# Designing a minibinder for ZapA

A tyrosine on an exposed strand marks the binding site on ZapA, a bacterial cell division protein. Beside that strand, helices present a largely nonpolar surface.

Target sequence: MPVTKVKLTICGSSYIVSTTDSEEYVNQLAERLDNDMTEIMTQNPSASVAASAVISALSYLDELNKNASSTDNMRAQIKDYLEDAAKAKLDAENARRQVEKLTAELEALKAKQAAAAQAEAAAEAEPAGEETPANEESNEQ

Starting binder, 69 residues: SSSSSRVIEARLPLSGPYALVRLAALAVAGEMADMSPEARRRTLEQVEERLPPEARRVFRRTMRQIEAQ

The binder pairs its own strand with target I16 and S18 through backbone hydrogen bonds and rests against the tyrosine, Y15. Its first helix lies across target L29, L33 and M37, while its second helix and the following loop meet target V54, L58 and L61.

Every structure and every effect on binding here is computed, not measured. Each candidate makes one change to the reference, meaning the best design so far.

## 1. L23F

Binder L23, in the first helix, rests against target L29. Is L23F predicted to bind better than the reference, worse, or the same?

Far worse. No reliable placement on the target emerges, so the new contacts are unknown. A rigid aromatic ring may be too bulky for the space that leucine fills.

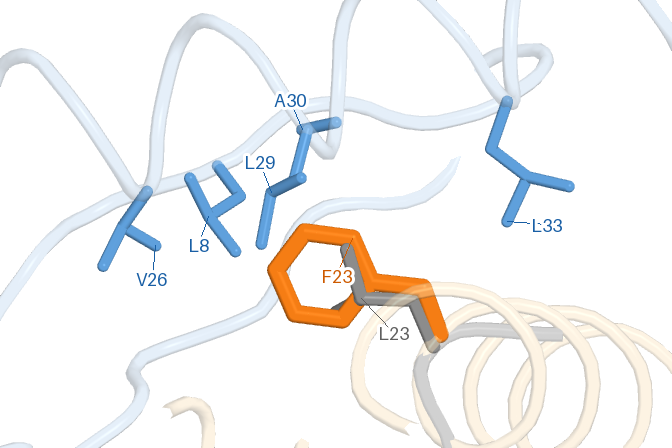
L23F near target L8, L29 and L33, with the old side chain gray, the new one orange and target residues blue. These views use one predicted model apiece and draw its polar contacts as dashes; some don't hold up in repeat predictions, and the text doesn't count them.

## 2. P13D

Binder P13, in the loop after the strand, makes no lasting target contact. Where does P13D land relative to the reference?

Above it in predicted binding, so P13D is carried forward. The new aspartate sits near target D21, a pairing of like charges that cannot explain the gain. However, the backbone of binder L14 now hydrogen-bonds to D21. Removing proline's constraint may let the loop settle more favorably.

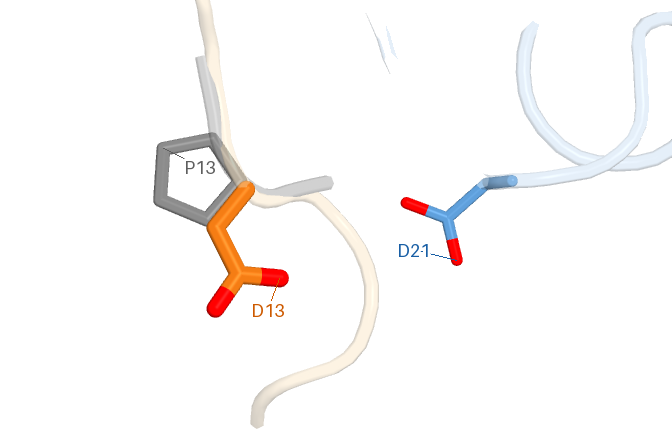
P13D beside target D21.

## 3. V21M

Binder V21, in the first helix, touches target L61. Is the binder improved by V21M?

It appears so: predicted binding strengthens, and the reference now carries P13D and V21M. Methionine keeps L61 and also reaches target A57 and Y60. Binder L51 gains contact with target V54, and binder F59 with A57, while binder Y18 and A55 release L61. The longer, flexible side chain probably fills nonpolar space beyond valine's reach.

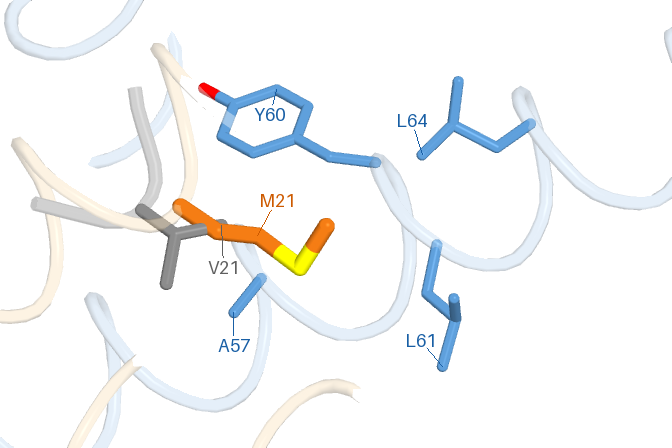
V21M among target A57, Y60, L61 and L64.

## 4. L14K

Binder loop residue L14 leans on target V26 and bonds through its backbone to target D21. Is predicted binding better, worse, or the same with L14K?

Much worse. The candidate has no dependable bound arrangement. A likely reason is that lysine brings a charge to a spot suited to leucine's nonpolar shape, and burying charge is costly.

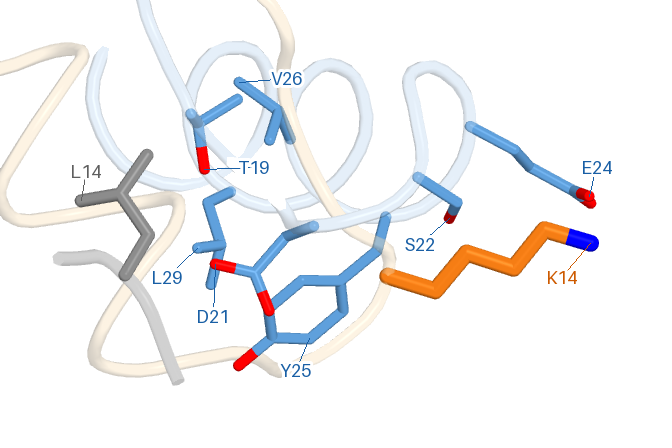
L14K laid onto the earlier design's pose, near target D21, Y25, V26 and L29.

## 5. L26Y

Binder L26, in the first helix, lies against target Y15. Where does L26Y fall relative to the reference?

Below it, by prediction. Tyrosine keeps Y15, adds target I16 and V17, and hydrogen-bonds to the I16 backbone, but binder L14 loses its bond to target D21. Fitting the larger ring may disturb the neighboring interface, so added contacts need not mean a better fit.

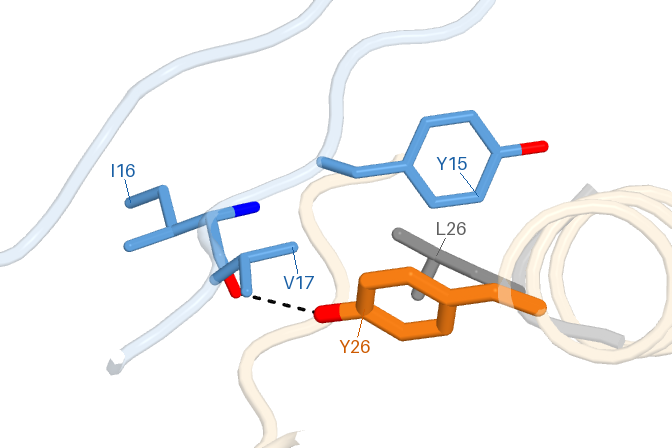
L26Y alongside target Y15, I16 and V17.

## 6. F59D

Binder F59, in the third helix, contacts target A57. Does F59D improve the binder?

It appears not; modelled binding worsens sharply. Aspartate finds no stable target partner, and the binder shifts. It picks up contacts with target L29 and I10, but binder P17, M21 and A27 part from target L64, A57 and M37, respectively. The phenyl ring plausibly supports the packing of the binder's helices, which a small charged group would do poorly.

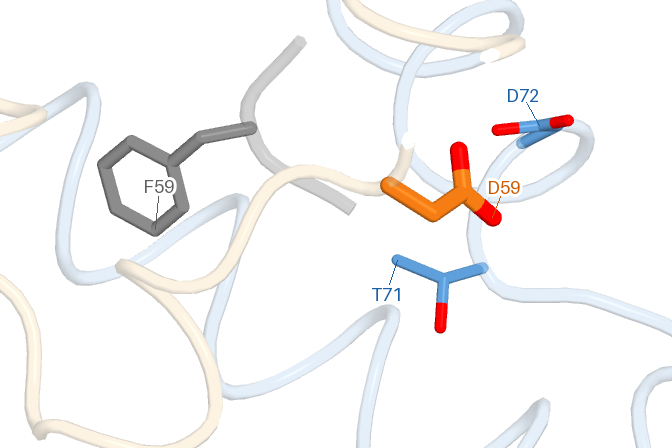
F59D near target T71 and D72, with the old binder laid onto the new pose.

## 7. L14I

Binder L14 meets target V26 with its side chain and target D21 with its backbone. Should L14I bind better, worse, or the same?

Worse, according to the prediction. Isoleucine still touches V26, but the D21 bond disappears, as does the contact between binder L51 and target V54. Together with L14K, this suggests that the position needs both nonpolar character and the shape of leucine, which branches farther from the backbone.

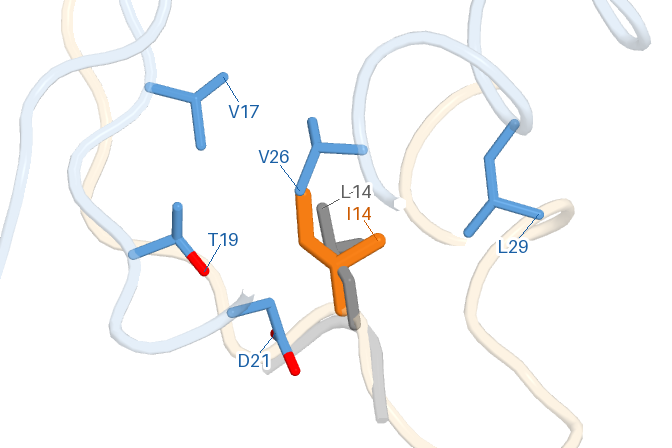
L14I among target V17, T19, D21, V26 and L29.

## 8. V7I

Binder V7, just before the strand, touches target I16. Where does V7I stand against the reference?

On par in predicted binding, so valine stays. Isoleucine reaches target Y15 as well as I16, but a little extra nonpolar contact at the rim seems to matter little.

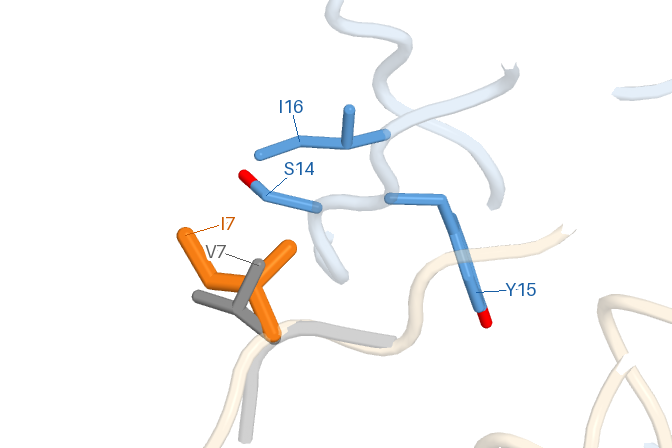
V7I near target S14, Y15 and I16, with the old binder laid onto the new pose.

## 9. L51V

Binder L51, in the loop after the second helix, sits against target V54. Is L51V an improvement?

It appears not; predicted binding falls steeply. Valine touches target L58 instead, and the binder moves, gaining contacts with target S14 and L29. Binder P17, M21 and A27 lose target L64, Y60 and M37, respectively. The shift resembles that with F59D, suggesting that leucine's reach helps seat the whole binder.

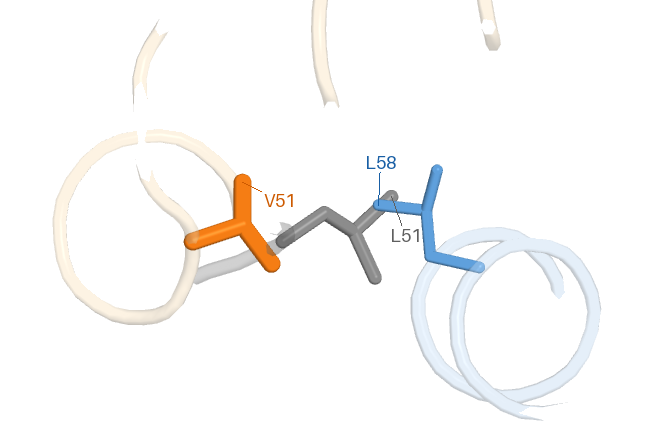
L51V beside target L58, with the old binder laid onto the new pose.

## 10. E49R

Binder E49, in the second helix, has no regular target partner. Is E49R expected to bind better, worse, or the same?

About the same, and it is not kept. Arginine finds no partner either, which probably explains why the charge reversal is tolerated. Binder L51 and F59 lose touch with target V54 and A57 at no evident cost, hinting that their value lies partly within the binder's fold.

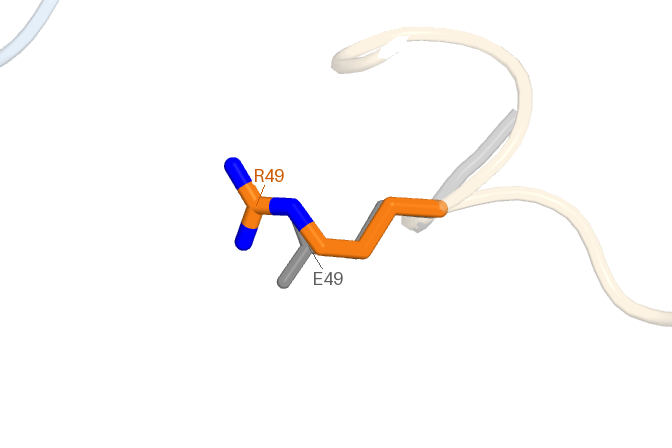
E49R with the old binder laid onto the new pose and no target residue close enough to draw.

## 11. E45R

Binder E45, also in the second helix, makes no persistent target contact. Where does E45R land relative to the reference?

Level with it in the prediction, so the reference stands. Arginine likewise fails to engage the target, and charge here seems unimportant.

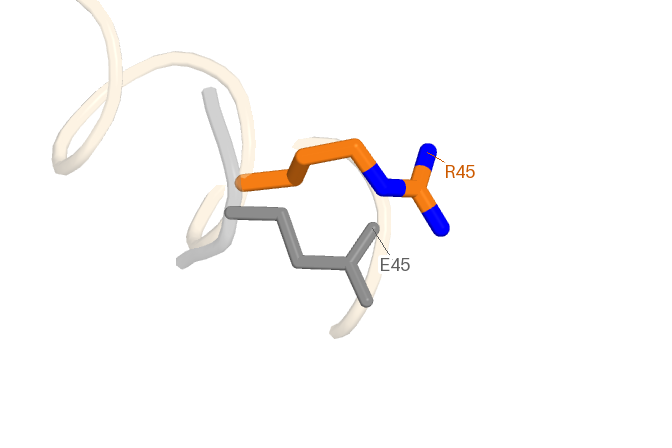
E45R, with no target residue near enough to show.

## 12. R50Q

Binder R50, at the end of the second helix, rests on target V54. Is the binder improved by R50Q?

It appears not; predicted binding hardly moves, and arginine stays. Glutamine preserves the V54 contact, which presumably relies on the side chain's carbon stem and not on its charge.

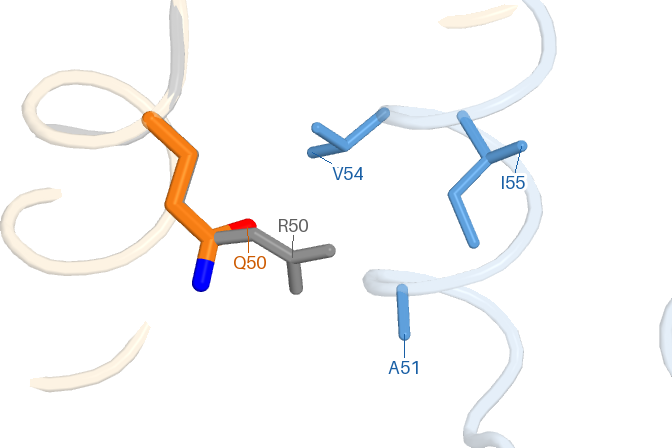
R50Q near target A51, V54 and I55.

## 13. R6E

Binder R6, in the opening loop, has no consistent target contact. Is modelled binding better, worse, or the same with R6E?

Essentially the same, leaving the reference in place. Glutamate only grazes target S14, probably too lightly to matter.

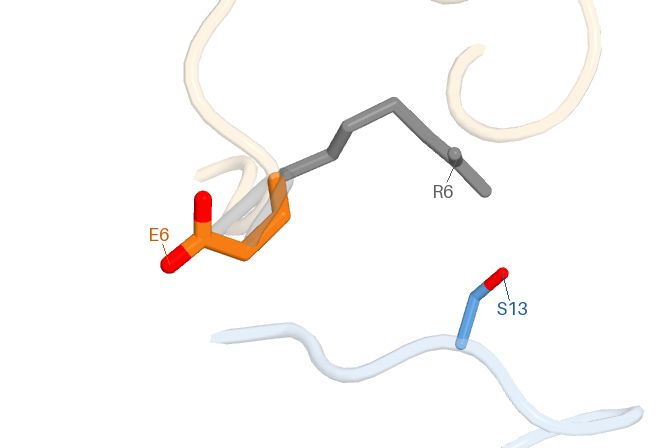
R6E near target S13.

## 14. R50D

Binder R50 lies against target V54, and R50D shortens it and reverses its charge. Where does this candidate land?

On par with the reference in predicted binding, so it is not adopted. Aspartate merely brushes target V54 and L58. Apparently neither positive charge nor close packing is required here.

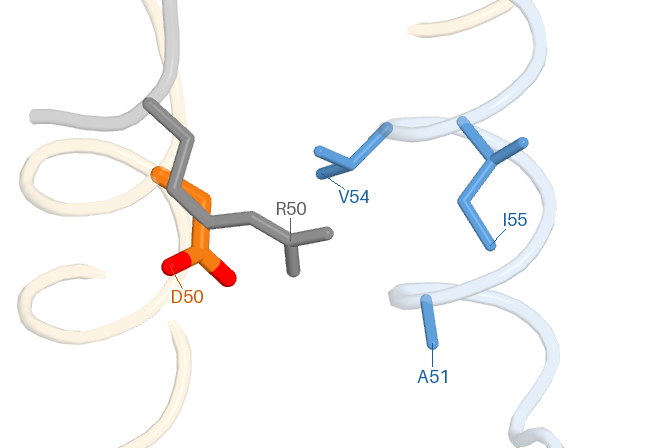
R50D near target A51, V54 and I55.

## 15. R50F

R50F puts an aromatic ring where the binder's arginine meets target V54. Does it improve the binder?

It appears not; computed binding is far worse. Phenylalanine contacts target V54, L58 and Y81, while binder L14 loses its bond to target D21. Since glutamine and aspartate are tolerated, the bulky nonpolar ring may favor local packing at the expense of the fit elsewhere. The contacts alone do not explain so large a drop.

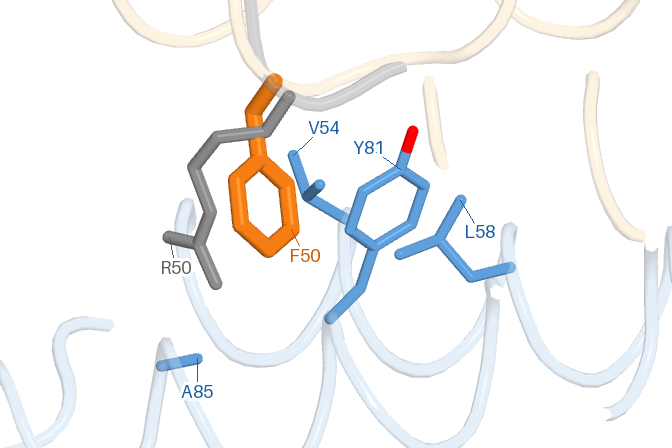
R50F near target V54, L58 and Y81, with the old binder laid onto the new pose.

## 16. L20A

Binder L20, in the first helix, spans target L29, R32 and Y60. Is L20A predicted to be better, worse, or the same?

Worse. Alanine retains only Y60, and binder R50 and F59 lose their contacts with target V54 and A57. Leucine's length is probably needed to bridge these target helices.

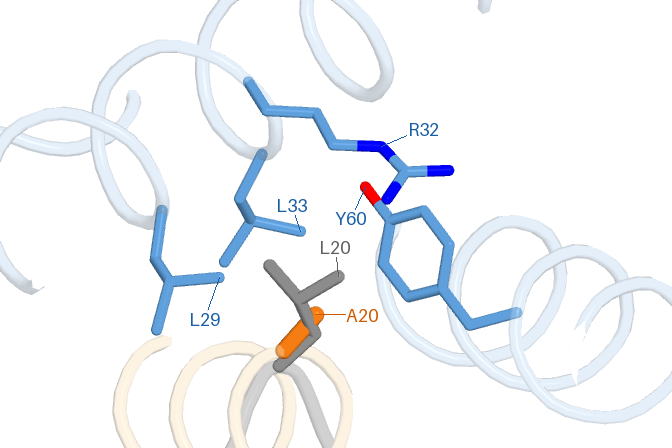
L20A among target L29, R32, L33 and Y60.

## 17. A24G

Binder A24, in the first helix, nestles against target L33 and A53. Where does A24G stand relative to the reference?

About level in predicted binding, so alanine stays. Glycine only skims L33 and A53. Binder L14 loses its bond to target D21, and binder M21 and E31 lose their packing against target L61 and A50. The contacts do not explain this tolerance, which cautions against blaming earlier declines on the D21 bond alone.

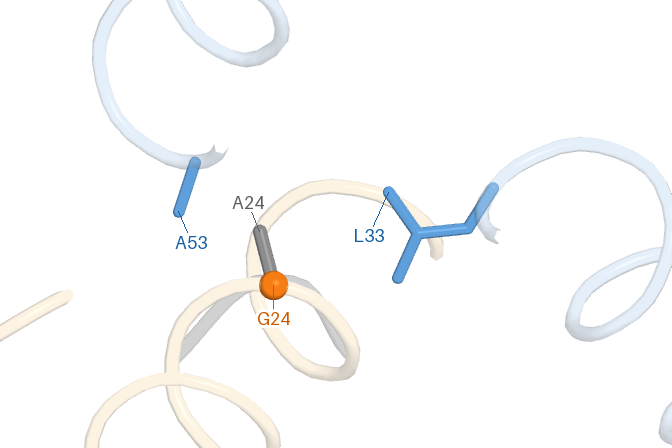
A24G beside target L33 and A53.

## What ZapA wants from a binder

The best design carries P13D and V21M and is predicted to bind far better than the start, with a confidently modelled interface.

Final sequence: SSSSSRVIEARLDLSGPYALMRLAALAVAGEMADMSPEARRRTLEQVEERLPPEARRVFRRTMRQIEAQ

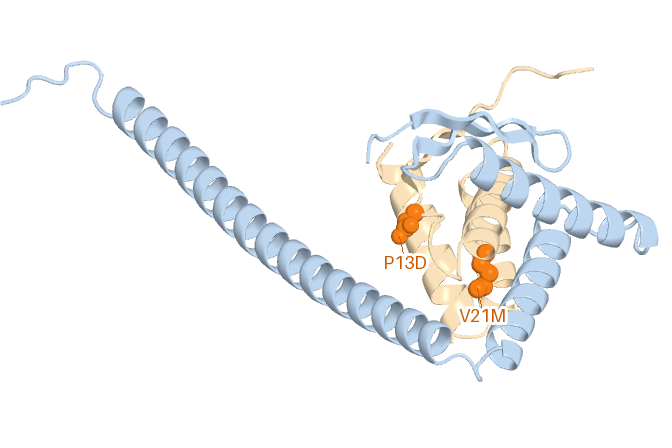
The final complex, with the target pale blue, the binder pale orange and the side chains changed by P13D and V21M as orange spheres.

The modelled interface joins a paired strand, binder I8 to L12, to a nonpolar helical face. On that face, the predictions favor methionine at binder position 21 to reach target A57, Y60 and L61, and leucine at 20 to span target L29, R32 and Y60. They also favor leucine over the aromatic rings tried at binder positions 23 and 26, opposite target L29 and Y15.

Elsewhere in the binder, they favor aspartate over proline at 13, leucine at 14 against target V26, and large nonpolar side chains, L51 and F59, that seem to keep the binder seated. Binder positions 6, 45, 49 and 50 tolerate charge reversal without benefit.

The changes to avoid, by these predictions, are charge at binder positions 14 or 59, branching near the backbone at 14, shorter side chains at 20 or 51, and aromatic bulk at 23, 26 or 50.